# A nanobody against a DUF4440 domain protein

The target is a DUF4440 domain-containing protein from Bacteroidota. Its site combines helices, strands and loops, with greasy side chains lying beside polar and charged ones.

Target sequence: MKNLFFYLTLVIISACSGSSTQEVIDTDLAFSELSASQGMNHAFLTYAHDSAVMLRKNHEPILGSRAMHELFNAPDSSFTLTWKPSYATIAQSGELAYTYGIYTLTAGQDTSFGTYVTIWKKTAQGWRWVLDSGNAGLGIKNQ

Starting nanobody: QVQLQESGGGLVQAGGSLRLSCAASGNPLGLDNMGWYRQAPGKEREFVAAIYFNDAISYADSVKGRFTISRDNAKNTVYLQMNSLKPEDTAVYYCASKQAGYWGQGTQVTVSS

Structure prediction before any mutation:
């Protein structure tokens, strides 16, 4: 009696529908990579939530999709903004997260640094930023 | 509609100083990344200085140490303090919103020897 070949059935394990901290980190890194490759304006508009809020020094909160499109209206190839998350966390519900880290702004041969916080909301299209803010500089480090 | 208007240009002797102003009108959202550019007769427009949304500042090498960009958000105004002026600084100076793509009409700076 000849043995039959065993059918190898590939079981595609459905991923849990929950969100993870790694997804948020990967989203923030992809956001930074897009800023590096296609410019800050394009990256911020691509990842913006419709209810996005930008907080700037000496300015009232800048609110919503229309304001974001006005703020990020033109490409600017004379500077590059990139960043790297130092930390990410996600709410227990999986729909809200934040990242913070260090940003780098490069303009010609000049480089400057600062800190940022980005708040994320999960949508059907992935994570979108709902609040962004930052501060210039890293201070003076003790030796 | 954002309108940018430069002022403060004029004739000055070499070694002198001028302060340019760029006033924005309307309800401007695009003052976060502002720049100064200049164009001398027969030359291409060139970058001079910029101030970014995080208050970081960049200068062209030819003006570092002599020019200072600043802004007053309460007045919707960006400034260019120009010290130790040289004849080579003679140009029409333009301000621009780097994010929103608006440009001013320019102000003439003439530095005589």
């Amino acid at each position: 009696m000849k043995n039959l070949f065993f059918y190898l059935t590939l079981v595609i394990i459905s991923a849990c529908s929950g969100s993870s901290t790694q997804e948020v980190i990967d989203t923030d890194l992809a956001f930074s990579e897009l800023s590096a490759s296609q410019g800050m304006n394009h990256a911020f508009l691509t990842y913006a939530h419709d209810s996005a809020v930008m907080l700037r020094k000496n300015h009232e909160p800048i609110l919503g999709s229309r304001a974001m499109h006005e703020l990020f209206n033109a490409p600017d190839s004379s500077f590059t903004l990139t960043w790297k998350p130092s930390y990410a966390t996600i709410a227990q519900s999986g729909e809200l997260a934040y990242t913070y880290g260090i940003y780098t702004l490069t303009a010609g041969q000049d480089t400057s640094f600062g800190t940022y916080v980005t708040i994320w909301k999960k949508t059907a299209q992935g994570w979108r930023w709902v609040l962004d803010s930052g501060n210039a500089g890293l201070g003076i480090k003790n030796q | 509609q954002v309108q940018l208007q430069e002022s403060g240009g004029g004739l000055v002797q070499a070694g002198g100083s001028l302060r340019l102003s760029c006033a924005a009108s309307g309800n401007p959202l695009g003052l976060d990344n502002m720049g100064w550019y200049r164009q001398a007769p027969g030359k291409e427009r060139e970058f001079v200085a910029a101030i970014y949304f995080n208050d970081a500042i960049s200068y062209a090498d030819s003006v570092k140490g002599r020019f200072t960009i600043s802004r007053d958000n309460a007045k919707n105004t960006v400034y260019l303090q120009m010290n130790s002026l040289k004849p080579e600084d003679t140009a029409v100076y333009y301000c621009a919103s780097k994010q929103a793509g608006y440009w001013g009409q320019g102000t003439q700076v003439t530095v005589s020897s």

All structures and binding effects here are computed, not measured. Numbering runs sequentially along each chain, following no antibody scheme, and all swaps are in the binder.

## CDR2 and the loop around target Ser78

Binder Leu31 has no steady contact, Asn33 grazes target Met40 and Phe79, and Ser58 hydrogen-bonds to target Asp110. Does L31M/N33T/S58R improve on the start?

Yes, it is a predicted improvement and becomes the running best. Arg58 bonds to the backbone of target Ser78 and lies against Ala107 and Gly108, while Met31 and Thr33 contribute little contact. Binder Tyr52 also gains a bond to Ser78. Arginine's reach may help, but no swap is tested alone.

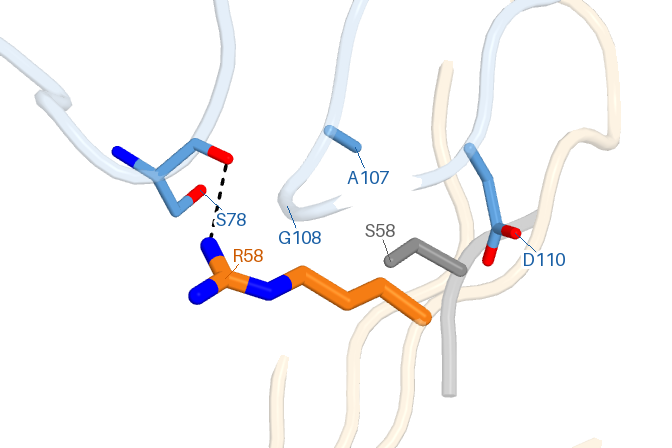
S58R beside target Ser78, Ala107, Gly108 and Asp110, with the old side chain gray, the new one orange and target residues blue. Here and below, any dashes link polar atoms that lie close in one sampled model; the text counts only contacts that most of the models share.

Binder Tyr52 bonds to target Ser78 and rests on Phe79, Leu105 and Ala107. In CDR3, Lys98 meets target Asp76 and Gly101 skims Asn73 and Ala74. Would Y52F/K98R/G101L make binding worse or better?

Far worse, in the prediction. Arg98 finds target backbone and Leu101 reaches Pro75, but Phe52 loses Ser78 and Leu105. The missing hydroxyl may be part of the cost.

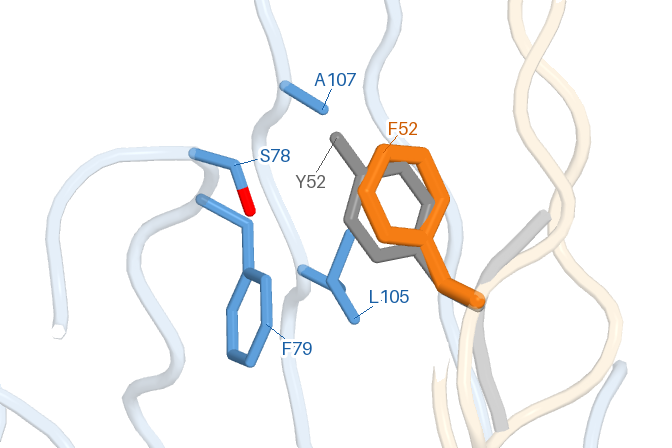
Y52F beside target Ser78, Phe79, Leu105 and Ala107.

Starting from those same Tyr52 and Gly101 contacts, is Y52L/G101S a poorer binder than the running best?

Yes, it is predicted to be poorer. Leu52 keeps target Phe79 and Leu105, Ser101 makes only glancing contact, and the pose shifts. Both replacements for Tyr52 forfeit the Ser78 bonds, suggesting that greasy contact alone falls short here.

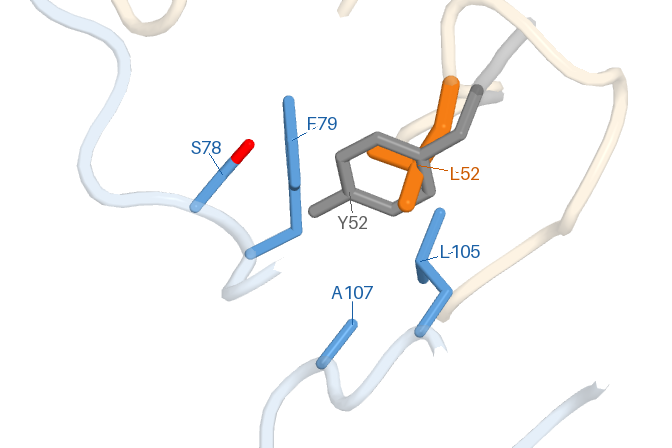
Y52L beside target Ser78, Phe79, Leu105 and Ala107.

Binder Asn54 bonds to target Ser112, and Arg58 spans target Ser78, Ala107 and Gly108. How does N54M/R58W compare with the running best?

Its predicted affinity falls far short, and no reliable pose emerges. Trading two flexible or compact hydrogen-bonding groups for largely greasy ones may leave polar partners unsatisfied.

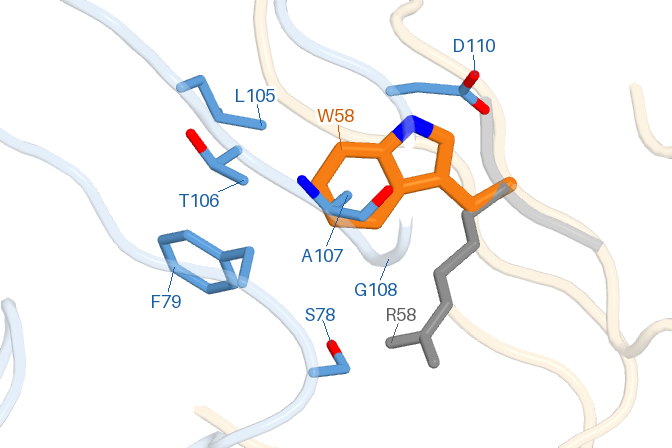
R58W laid onto the running best's pose, near target Ser78, Ala107, Gly108 and Asp110.

## CDR1 and CDR3 near target Leu71

Binder Gly30 only brushes target Leu71, and Lys98 leans on target Asp76. Can I order G30I/K98R without expecting to lose binding?

Yes, binding is predicted to improve greatly, making this the running best. The pose shifts: Ile30 nestles against target Arg56, His59 and Ile62, and binder Met31 now meets Met40 and Arg56. Arg98 bonds to target Asn73 and the backbone of Leu71 and Ala74. Added greasy surface and arginine's several hydrogen-bond donors plausibly both help, although K98R also appeared in an earlier losing mutant.

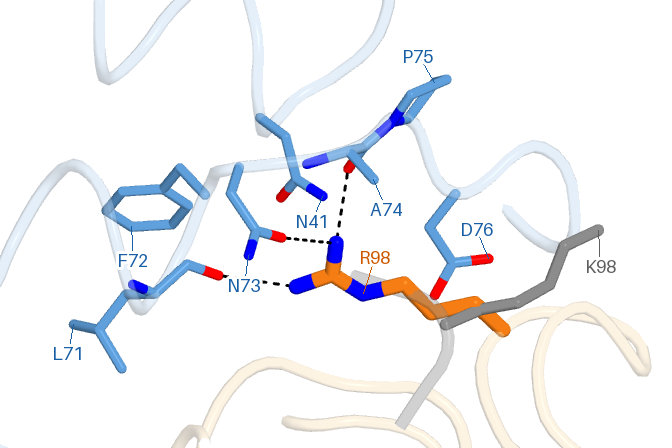
K98R beside target Leu71, Asn73, Ala74 and Asp76.

## The patch around target Phe79 and Leu105

Binder Phe53 sits among target Met40, Arg56, Phe79, Leu81 and Leu105, with Tyr52 alongside. Asp32 grazes target Leu71 and Asp76, and Gln99 bonds to target Ser77. How does D32L/Y52I/F53I/Q99I alter the interaction?

The modelled interaction is greatly diminished, with no dependable pose. Isoleucines probably cannot replace the broad faces of two aromatic rings, though four swaps blur the blame.

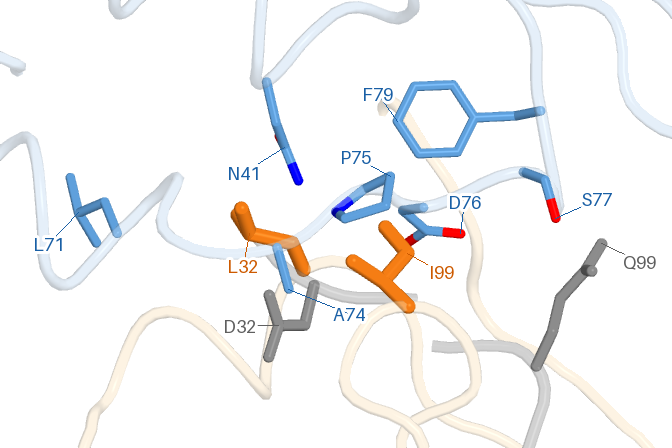
Q99I and D32L laid onto the running best's pose, near target Leu71, Asp76 and Ser77.

Besides those Asp32 and Phe53 contacts, binder Asn54 touches target Tyr103, Leu105 and Ser112, and Arg58 now forms a salt bridge with target Asp110. Is D32E/F53W/N54E/R58Y an improvement?

No, it is a large predicted regression, without a trustworthy pose. Tyrosine cannot form the salt bridge, and tryptophan may crowd the patch.

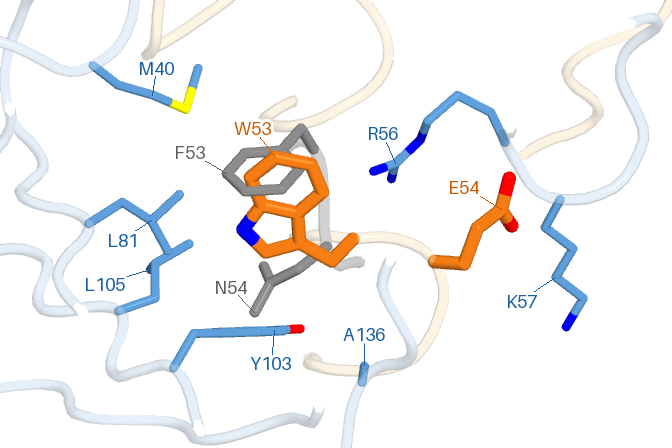
F53W and N54E near target Met40, Arg56, Tyr103 and Leu105.

Binder Pro28 rests on target Leu71, Ala56 skims the Ser112 that Asn54 bonds to, and Arg98 grips the target's Leu71–Asp76 stretch. Would P28R/N54L/A56L/R98L be worse or better?

Much worse, as computed. Arg28 bonds to target His59, Leu54 meets Tyr103 and Leu56 meets Leu105, but Leu98 merely grazes Ser78. The hydrogen bonds of positions 54 and 98 disappear, as do binder Thr33's to Asp76, which likely outweighs the gains.

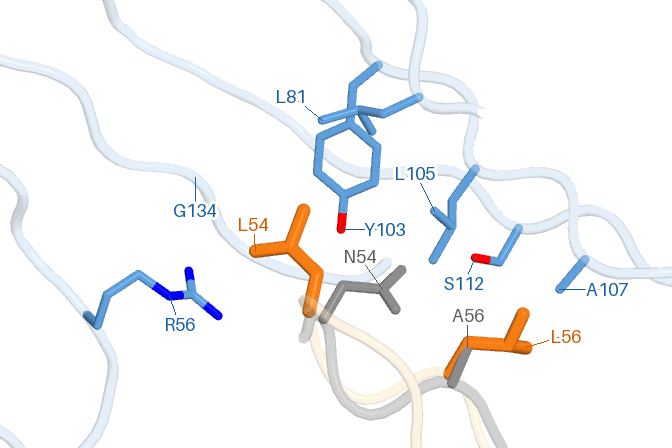
N54L and A56L near target Tyr103, Leu105 and Ser112.

With Asp32 at the margin, Phe53 in the greasy patch and Arg98 bonded to target backbone, is D32N/F53Y/R98Y a poorer binder?

Yes, far poorer by prediction, and its placement is uncertain. A hydroxyl at 53 may be unwelcome among greasy neighbours, and Tyr98 offers fewer donors than arginine.

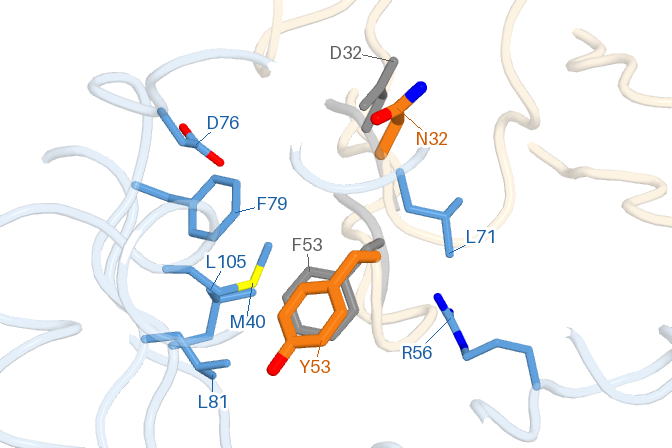
F53Y and D32N near target Met40, Leu71, Asp76 and Phe79.

Binder Asp55 pairs with target Lys57, while Phe53 and Arg98 hold the contacts just described. How does F53L/D55T/R98L compare with the running best?

It falls well short in predicted affinity and yields no convincing pose. A ring and two charged groups go at once, and any of these losses could matter.

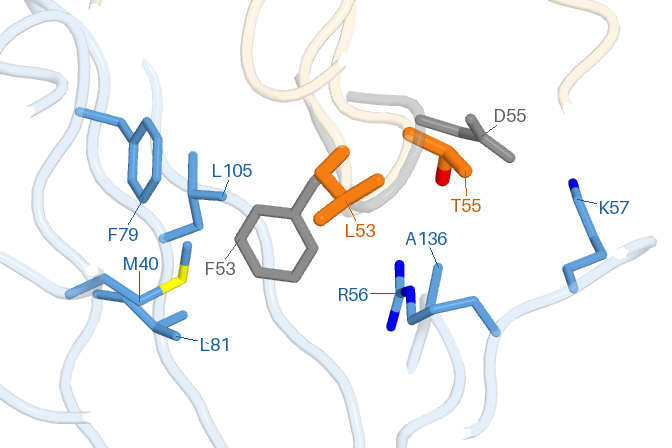
F53L and D55T laid onto the running best's pose, near target Arg56, Lys57, Phe79 and Leu105.

## The target's strands and flanking loops

Binder Ile30 fits against target Arg56, His59 and Ile62, and Asn54 bonds to target Ser112. Can I order I30W/N54F without expecting weaker binding?

No, predicted binding drops. Trp30 leaves those partners for target Leu71. Phe54 lies on target Tyr103, Ser133 and Gly134 and makes a backbone bond with Ala136, but loses Ser112. The larger rings seem to displace useful contacts.

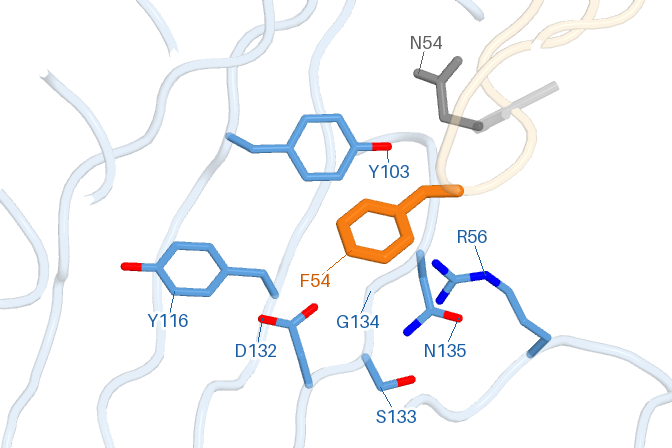
N54F near target Tyr103, Ser133 and Gly134.

Binder Tyr52 covers target Phe79, Leu105 and Ala107, Asn54 and Arg98 supply hydrogen bonds, and Asp32 hardly engages. How does D32L/Y52S/N54D/R98Y alter the interaction?

It is sharply diminished in the model, which settles on no clear pose. Serine may leave a gap where the ring was, compounding the changes in polar contacts.

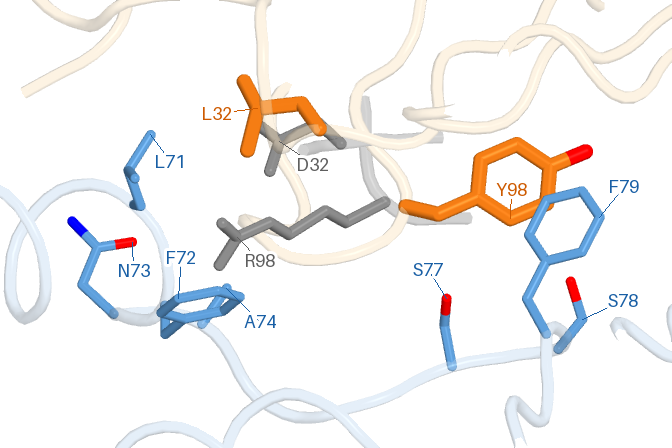
R98Y and D32L near target Leu71, Asn73 and Ala74.

Binder Asn27 skims target Glu70 and Asn73, Pro28 meets Leu71, Thr33 bonds to Asp76 and Ser78, and Asp55 pairs with Lys57. Is N27D/P28V/T33D/D55N an improvement?

No, a steep regression is predicted, with no reliable pose. Asp33 would plausibly repel target Asp76, while Asn55 gives up the salt bridge.

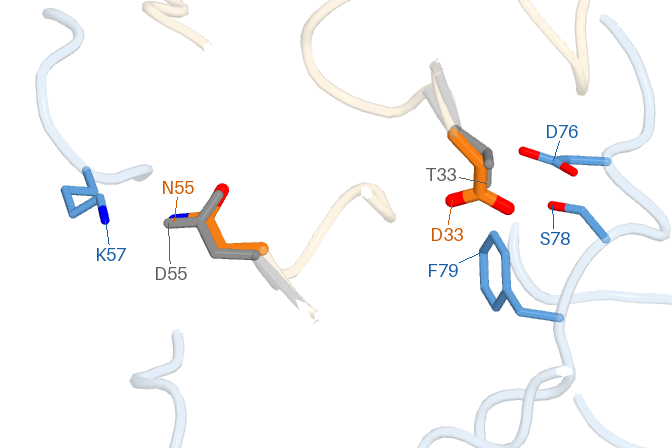
T33D and D55N laid onto the running best's pose, near target Lys57, Asp76 and Ser78.

Binder Thr33, Asn54 and Arg98 all hydrogen-bond to the target, and Tyr52 lies on its Phe79. Would T33K/Y52H/N54Q/R98Y be worse or better?

Far worse, the prediction says, and the pose is unresolved. Lysine might seem to suit target Asp76, but short polar contacts may depend on length as much as charge. The cause cannot be singled out.

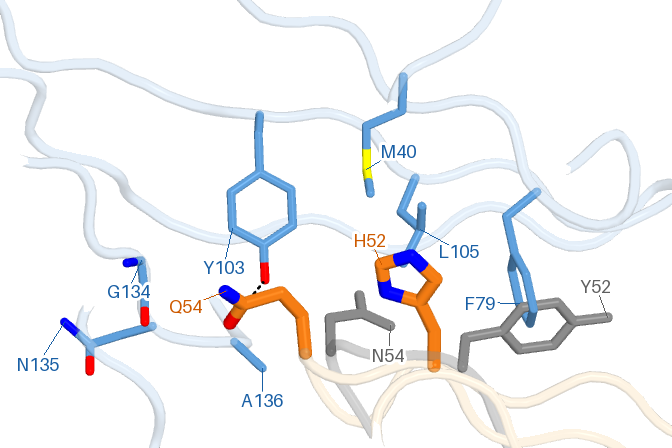
N54Q and Y52H near target Phe79, Tyr103 and Leu105.

Binder Ile30 and Phe53 both press on target Arg56 and nearby greasy residues. Is I30V/F53I a poorer binder?

Yes, it is predicted to be much poorer, with no credible pose. Both swaps stay hydrophobic but shrink, suggesting that size and shape matter.

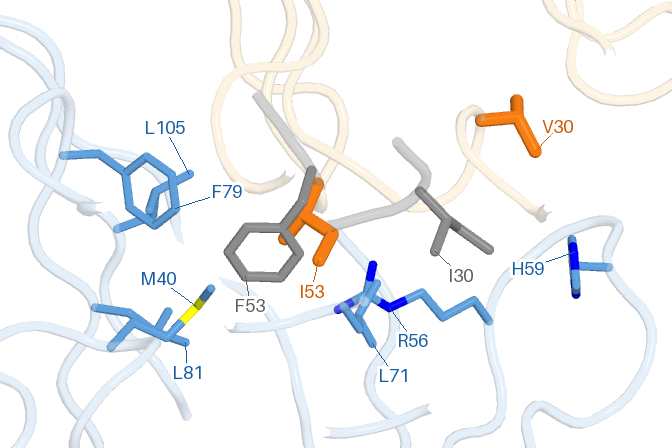
F53I and I30V near target Met40, Arg56, His59 and Phe79.

Binder Pro28 touches target Leu71, Ala56 grazes Ser112, Ile57 has no steady partner, and Gln99 bonds to Ser77. How does P28S/A56F/I57A/Q99G compare with the running best?

It outperforms it in predicted affinity and is carried forward. Phe56 lies across target Asp110 and Ser112, while Ser28 and Gly99 make only light contact and Ala57 has no steady contact. The added ring may offset those losses, but the contacts do not fully explain the gain.

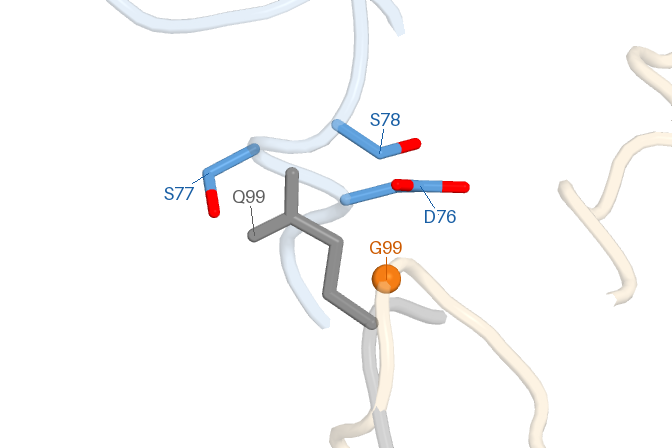
Q99G beside target Asp76, Ser77 and Ser78.

## What this target wants

That mutant is the overall best, with a confident model and far better predicted binding than the start. It carries P28S/G30I/L31M/N33T/A56F/I57A/S58R/K98R/Q99G.

Final nanobody: QVQLQESGGGLVQAGGSLRLSCAASGNSLIMDTMGWYRQAPGKEREFVAAIYFNDFARYADSVKGRFTISRDNAKNTVYLQMNSLKPEDTAVYYCASRGAGYWGQGTQVTVSS

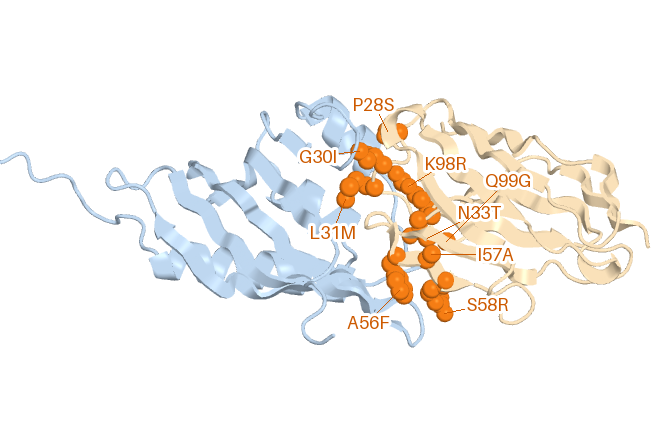
The final complex, with the target pale blue, the binder pale orange and side chains that differ from the start as orange spheres.

The predictions favor a hydrophobic center: binder Tyr52 and Phe53 over target Phe79 and Leu105, Ile30 against target His59 and Ile62, and Met31 against target Met40, Leu71 and Phe72. A further ring at binder position 56 can cover target Ser112.

Around that center they favor matched polar groups: short Thr33 for target Asp76 and Ser78, Asn54 for target Tyr103 and Ser112, acidic Asp55 for target Lys57, and basic Arg58 for target Asp110. Binder framework residues 72–74 add bonds to target Lys57 and Asn58. Arg98 also appears worth keeping, although it is not among the final model's main contacts.

They argue against resizing Ile30, placing charge at 33, or replacing Tyr52, Phe53, Asn54, Asp55, Arg58 or Arg98. Every mutant that does so is predicted to bind worse, but each carries several swaps, so the evidence against any single one is indirect.